Replacing residues in a nanobody against a Dictyostelium PH domain

A tryptophan that follows two consecutive phenylalanines, with lysines on either side, is the landmark of this site on the PH domain of UDP-sugar-dependent glycosyltransferase 52 from Dictyostelium discoideum. Every outcome below came from a predicted interface rather than a measured affinity, and the structures were computed too.

The target sequence: DYVLENYLYKKGDFFWKKYWFVLTPDSISWYKSSILKETHYPNGTILLSKIVTVDKLDPEETGKPFCLQIMTNTSIHLIQLDTEPQLEHWYHEINRMQK

The starting nanobody (VHH): QLQLQESGPGLVKPSETLSLTCTVSGGSIIGRFIFWGWIRQPPGKGLEWIGHINYSGSAKYNPSLENRVTISVDTSKNQFSLKLSSVTAADTAVYYCARDGIGNEGDDYVDYRGQGTLVTVSS

The two are predicted to dock like this:
């Protein structure tokens, strides 16, 4: 049903906030916690079909390591992983399923 | 290691302008997706976001304060600043400068901030 899930950080207006992210073949969704996934609508959803690019960001751009930029025609989302292997795994899986 | 330090007067009279400067060391203020902000904590209350700015001068403010607040950046000095006009006793708080940070379970929270400076508004 899902491919990957984990707590990740996502950039809001000023703060980076922790959300439970769920990657499925169709979408990326995030919830305030893994428990809320079971009973609530997600805080947000990106359809993989709407993604224009997924890019690894140089740490100098965000001041933080292990960041991805996910761009759609209407939005830009910045996400941070805990480690380089996690970054590579999510980057590859999103790109693999987007095709 | 990145360090942020607030400076400015600790006592401001009612109706006057509160003015603070944040000096950034150990790293550059320049970054496309880096935001520099001001937050405050009134006595006995939680943190309140005042506003933020990026290195190019693009700013966003808390709607509750936006008609009284100006945030500026000076990249040549690696500094950014806060001016809050027409202050009252309600503006008494510890003021922190900060770089965008990480919240816990969706709570707003910054990991990169200065030590804070108490500004008291008093006659």
């Amino acid at each position: 049903d899902y491919v990957l899930e984990n707590y990740l950080y996502k950039k809001g207006d000023f703060f980076w906030k922790k959300y439970w992210f769920v990657l499925t073949p169709d979408s990326i969704s995030w919830y305030k916690s893994s428990i809320l996934k079971e009973t609530h609508y997600p805080n947000g959803t990106i359809l993989l079909s709407k993604i224009v690019t997924v890019d690894k960001l140089d740490p100098e751009e965000t001041g933080k390591p292990f960041c991805l930029q996910i761009m759609t025609n209407t939005s830009i989302h910045l996400i941070q992983l805990d480690t380089e292997p996690q970054l590579e795994h999510w980057y590859h899986e999103i790109n693999r399923m987007q095709k | 290691q990145l360090q942020l330090q607030e400076s400015g007067p600790g006592l401001v009279k009612p109706s006057e302008t509160l003015s603070l400067t944040c000096t950034v060391s150990g790293g550059s203020i320049i970054g496309r997706f880096i935001f520099w902000g001001w937050i405050r904590q009134p006595p006995g209350k939680g943190l309140e976001w005042i506003g933020h700015i990026n290195y190019s001068g693009s700013a966003k403010y808390n709607p509750s304060l936006e008609n009284r607040v100006t945030i500026s950046v000076d990249t040549s000095k690696n500094q950014f600043s806060l001016k809050l006009s027409s202050v009252t006793a309600a503006d008494t708080a510890v003021y922190y400068c900060a770089r965008d940070g990480i919240g816990n379970e969706g709570d707003d929270y910054v990991d990169y901030r200065g030590q804070g400076t108490l500004v008291t508004v008093s006659s």

Numbering runs sequentially along each chain and follows no antibody scheme. Each round made one or more replacements in the template, meaning the best design up to that point.

Round 1 tried R32S in the nanobody's CDR1 loop. The starting design had no reliable placement on the target, so Arg32 had no assignable partners. Predicted binding was reduced, and arginine stayed. The serine variant could not be placed either, leaving no contacts to explain the result.

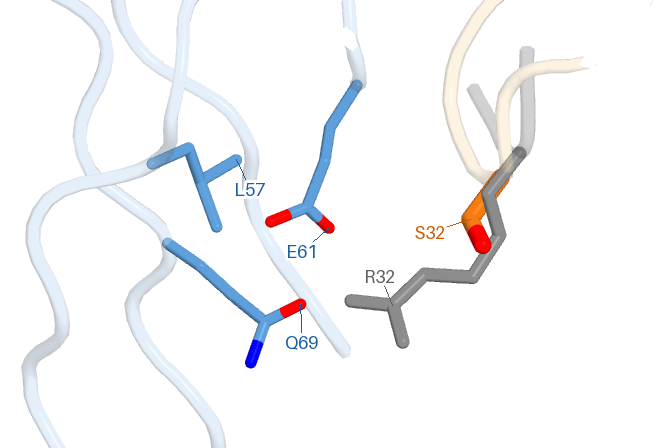
R32S with target Leu57, Glu61 and Gln69, showing the old side chain in gray, the new one in orange and target residues in blue. Here and below, any dashes link polar atoms that lie close in one sampled model; some don't hold up in repeat predictions, and the text doesn't count them.

Round 2 made G101F in CDR3, putting a large ring on a glycine whose contacts were unknown. This also reduced predicted binding and was dropped. The docking remained uncertain, and so did the cause.

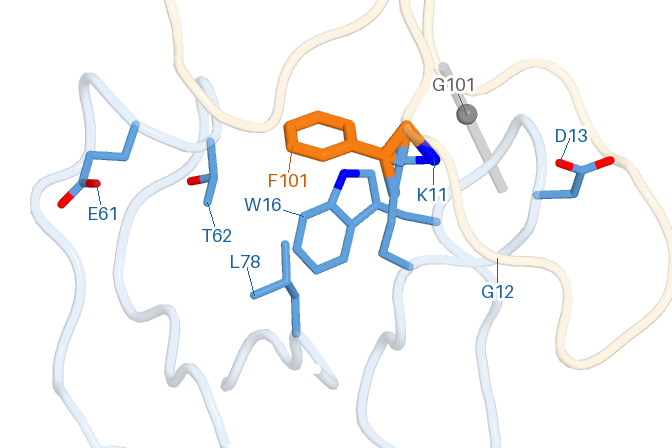
G101F, with the old binder overlaid on the new pose, near target Lys11, Trp16 and Glu61.

In round 3, D100T removed a negative charge from CDR3, again at a residue without defined partners. Predicted binding was reduced, so the starting design remained the template. No trustworthy pose emerged to show why.

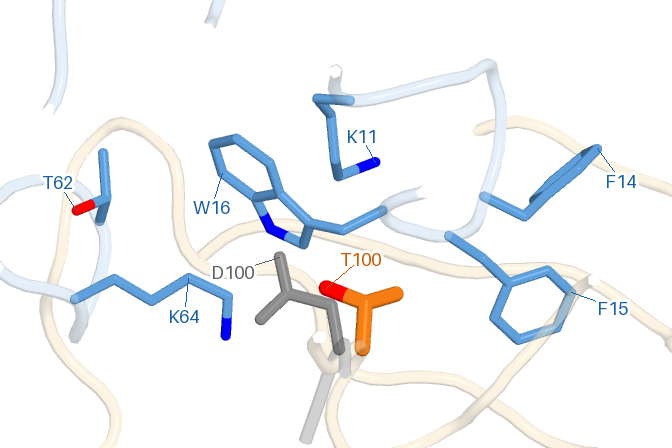
D100T with target Lys11, Phe14 and Lys64.

Round 4 brought I102Y, exchanging an as yet unplaced CDR3 isoleucine for tyrosine. Predicted binding improved, and the variant became the template. The nanobody now had a well-defined pose, with Tyr102 lying against target Tyr9, Trp16, Lys64 and Gln80 and hydrogen bonding to Gln80. A ring tipped with a hydroxyl probably suited this patch because it could serve both the aromatic and the polar neighbours.

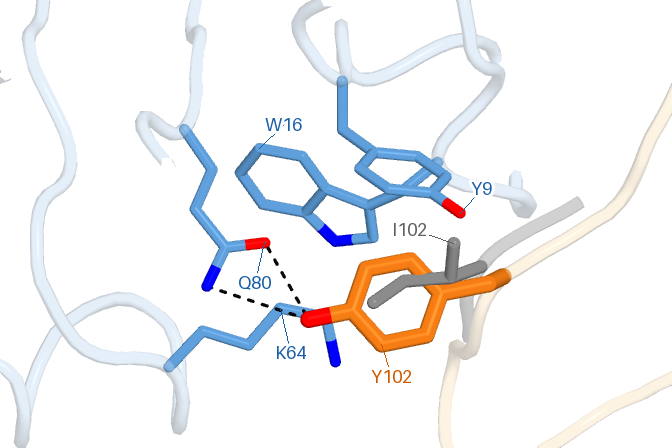
I102Y with target Tyr9, Trp16, Lys64 and Gln80.

Round 5 tested G103W next door, where the glycine formed a main-chain hydrogen bond with the backbone of target Trp16. Predicted binding was essentially unchanged, and the template kept glycine. Trp103 preserved that bond and added contact with target Phe15, so there was apparently room for a large side chain but little net benefit.

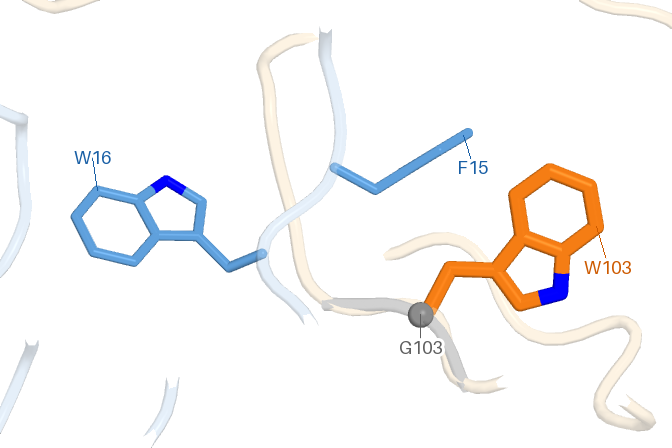
G103W with target Phe15 and Trp16.

Round 6 combined F33Q and G37I in CDR1. Phe33 rested against target Leu57, Glu61, Thr62 and Leu78 and shared a backbone hydrogen bond with Glu61, while Gly37 only grazed target Phe14. The pair greatly reduced predicted binding and was discarded, and the pose was no longer dependable. Lost aromatic packing or crowding by the isoleucine could have been responsible, but neither replacement was tested alone.

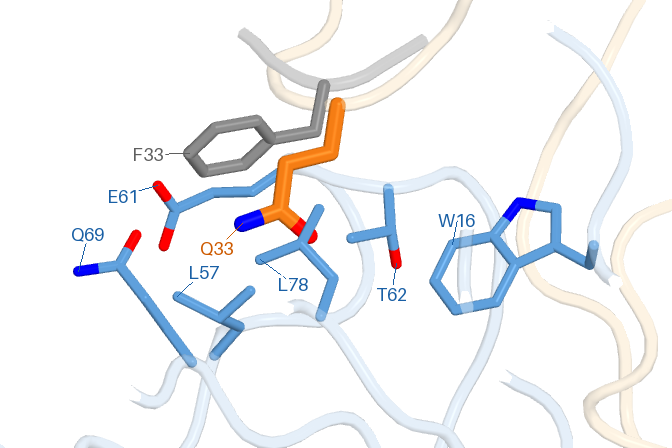
F33Q, overlaid on the template's pose, with target Leu57, Glu61, Thr62 and Leu78.

Round 7 was D100E. In the template, Asp100 formed a salt bridge with target Lys11, sat against Lys11 and Phe14, and made a backbone hydrogen bond to target Lys64. Predicted binding was sharply reduced, so aspartate stayed. The glutamate variant had no reliable pose despite keeping the charge, which suggests that one extra methylene put the carboxylate out of position.

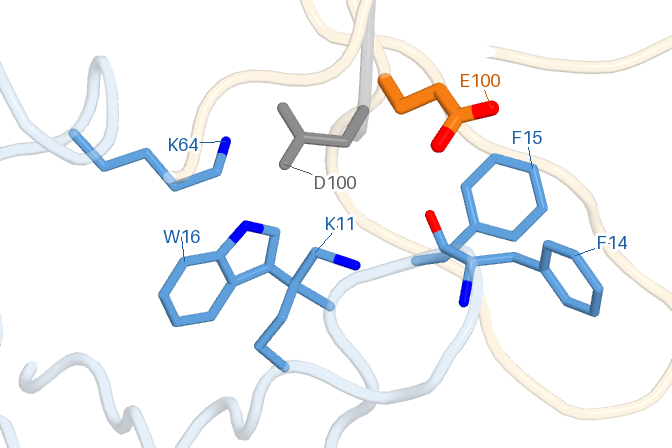
D100E with target Lys11, Phe14 and Lys64.

In round 8, I34V trimmed a CDR1 residue that lay against target Thr62 and Gly63. A large reduction in predicted binding followed, and valine was not kept. The variant could not be docked with confidence. Isoleucine's additional carbon may have been needed to reach the target or to support the loop.

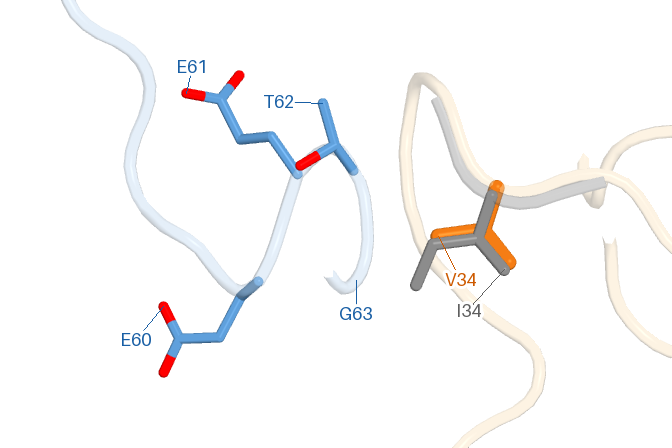
I34V with target Glu61, Thr62 and Gly63.

Round 9 tried D100G, removing the side chain that paired with target Lys11 and touched Phe14. Predicted binding was again greatly reduced, and the template stood. No clear pose remained. With threonine, glutamate and glycine all faring worse than aspartate, the position seemed to need both the charge and the short reach.

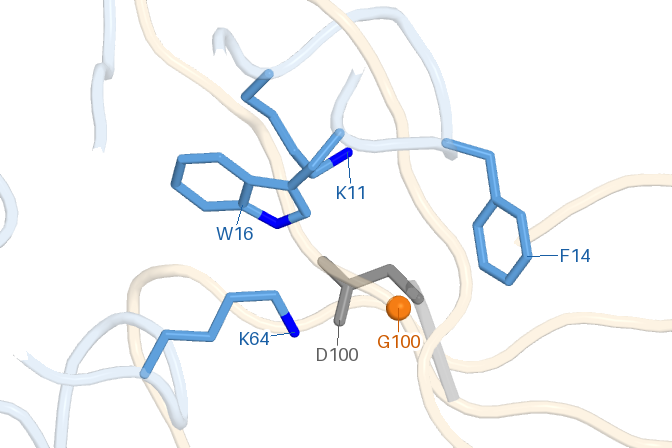
D100G, overlaid on the template's pose, with target Lys11, Phe14 and Lys64.

Round 10 paired D100E with D108I in CDR3. Asp100 held its salt bridge to target Lys11, whereas Asp108 had no consistent partner. Together the replacements reduced predicted binding severely and were dropped, with the placement once more uncertain. D100E had done as much alone, so this said little about Ile108 except that it offered no rescue.

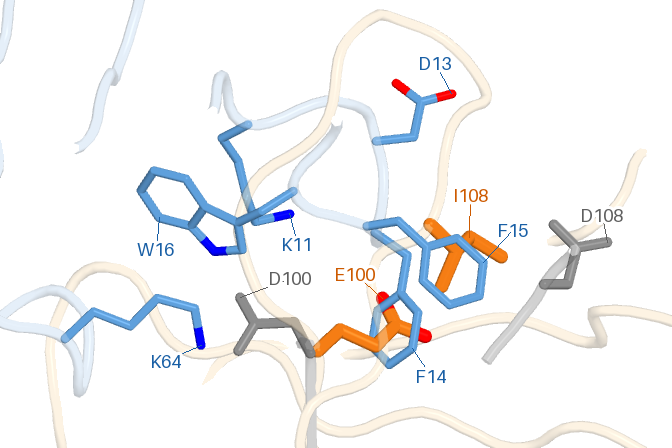
D100E and D108I, overlaid on the template's pose, with target Lys11, Phe14, Phe15 and Lys64.

Round 11 made F35D in CDR1, where the phenylalanine leaned on target Lys11 and Phe14. This improved predicted binding, and Asp35 joined Tyr102 in the template. The aspartate formed a salt bridge with Lys11 while still touching Phe14, so an acid probably complemented the lysine better than a ring had. Elsewhere, binder Phe33 gained contact with target Gln69, and binder Asp100 and Glu105 gained salt bridges with target Lys64 and Lys32, respectively.

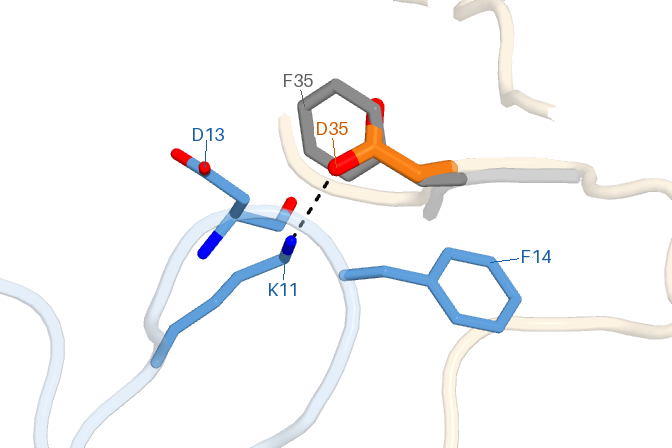
F35D with target Lys11, Asp13 and Phe14.

Round 12 followed with D35Y, replacing the aspartate that engaged target Lys11 and Phe14. Predicted binding was reduced by a wide margin, and Asp35 was retained. Tyr35 touched Lys11 but could not form the salt bridge, the likeliest cause. Binder Arg32 gained a backbone hydrogen bond with target Glu61, but binder Phe33 and His52 lost their packing against target Gln69 and Asp13, respectively, and binder Asp100 lost its backbone bond to Lys64.

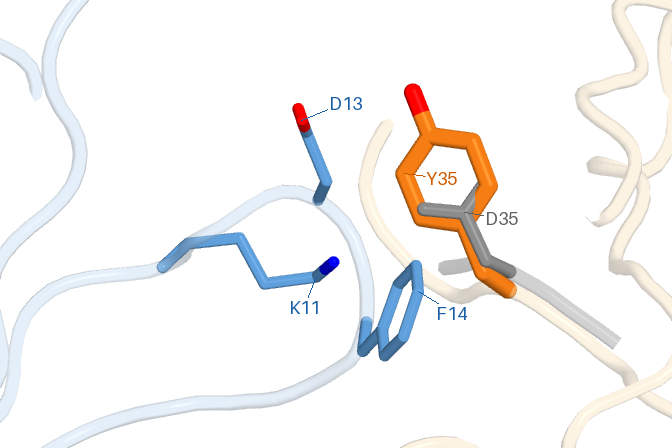
D35Y with target Lys11, Asp13 and Phe14.

Round 13 combined D108Y and V110L in CDR3. By now Asp108 lay against target Phe15, and Val110 just brushed target Phe14 and Phe15. Predicted binding was improved, and both replacements were carried forward. Tyr108 and Leu110 each settled against Phe15, and binder Asn104 gained a hydrogen bond to the backbone of target Lys18. Better hydrophobic cover for Phe15 is a plausible reason, though the credit belongs to the pair.

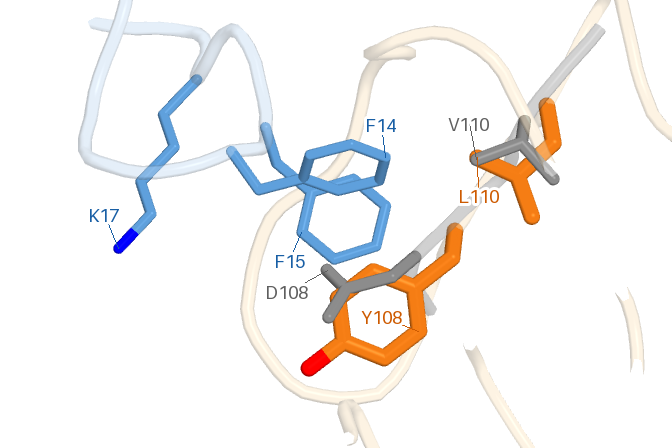
D108Y and V110L with target Phe14, Phe15 and Lys17.

Round 14 tested R32N with D35K. Arg32 had a salt bridge to target Glu61, and Asp35 had one to target Lys11 along with its Phe14 contact. The result was a steep reduction in predicted binding, and neither was adopted. The variant lacked a credible pose. Both charge pairs were presumably lost, and the new lysine may have repelled Lys11, but these effects could not be separated.

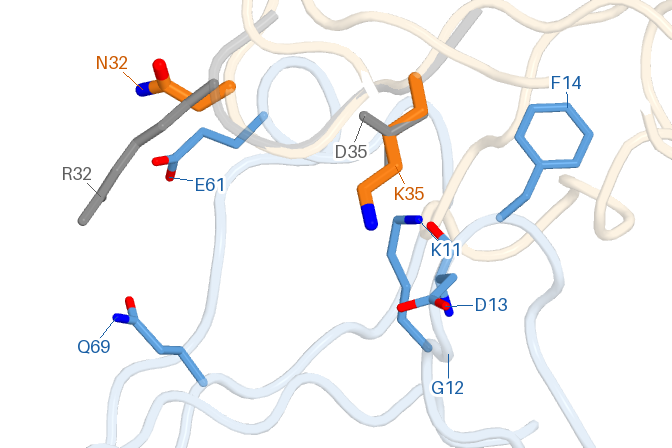
R32N and D35K, overlaid on the template's pose, with target Lys11, Phe14 and Glu61.

Round 15 made A98D and G101V in CDR3. Ala98 had only marginal contact with target Phe14, while Gly101 hydrogen bonded backbone to backbone with target Trp16. Predicted binding was greatly reduced, leaving the template as it was. Without a reliable pose, one can only suspect a charge forced into a hydrophobic spot, or a branched side chain straining the loop.

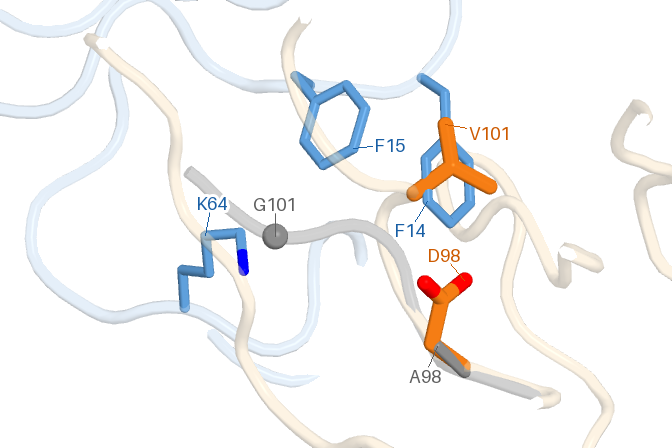
A98D and G101V, overlaid on the template's pose, with target Phe14, Phe15 and Lys64.

Round 16 tried Y102I, restoring the original residue where tyrosine contacted target Tyr9, Trp16, Lys64 and Gln80. The reversal reduced predicted binding, so tyrosine stayed. Ile102 reached only Tyr9, and binder Asn104 lost its bond to target Lys18, although binder Asp100 gained packing against target Lys11. The pose stayed defined, which suggests that the other adopted replacements now helped to hold it, while tyrosine still filled this patch better.

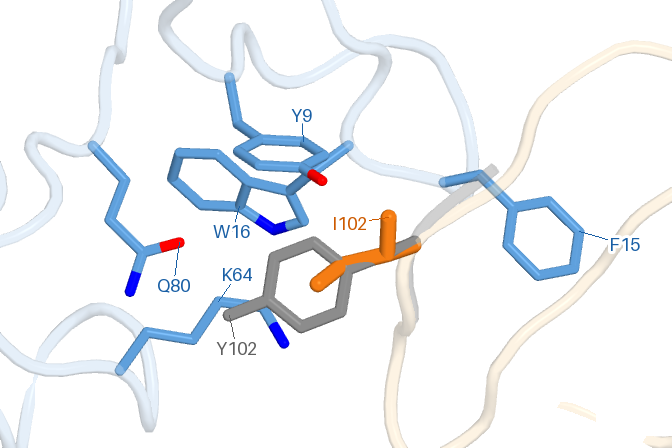
Y102I with target Tyr9, Trp16, Lys64 and Gln80.

The best design overall was the template from round 13, carrying F35D, I102Y, D108Y and V110L. Its predicted binding was greatly improved over the start, and its interface was modelled with confidence.

Its sequence: QLQLQESGPGLVKPSETLSLTCTVSGGSIIGRFIDWGWIRQPPGKGLEWIGHINYSGSAKYNPSLENRVTISVDTSKNQFSLKLSSVTAADTAVYYCARDGYGNEGDYYLDYRGQGTLVTVSS

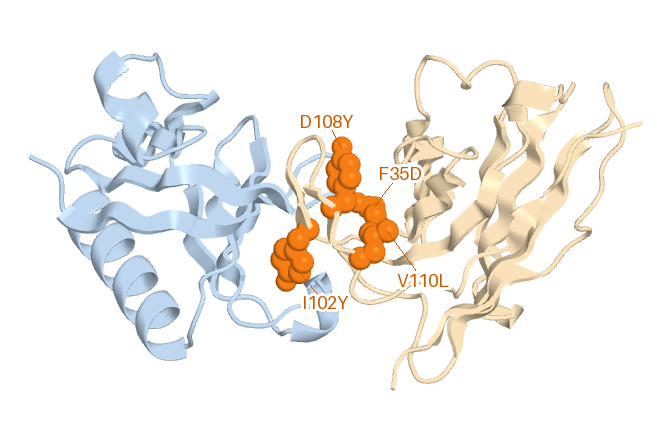
The whole final complex, with the target in pale blue, the binder in pale orange and side chains that differ from the start as orange spheres.

Against this target, the predictions favored short acids facing the lysines and large rings or hydrophobic side chains facing the aromatics. That meant aspartates at binder positions 35 and 100 for target Lys11, with Asp100 also reaching Lys64. It meant tyrosine at 102 for the target's Tyr9, Trp16 and Gln80, and Tyr108 together with Leu110 over target Phe15. Binder Gly101 and Gly103 supplied backbone hydrogen bonds to Trp16, and position 103 also tolerated tryptophan.

The favored CDR1 kept Arg32 opposite target Glu61, with hydrophobic Phe33 and Ile34 around target Thr62. Further modelled contacts, never tested by replacement, ran from binder Trp49, His52 and Lys60 to the target's Asp13 and Phe14 loop, and from binder Arg99 to target Gly63. The predictions argued against lengthening or neutralizing Asp100, placing a ring at 35, shortening Ile34 or returning to isoleucine at 102. Glutamine at 33, lysine at 35 and valine at 101 also looked unfavorable, though each was seen only alongside another replacement.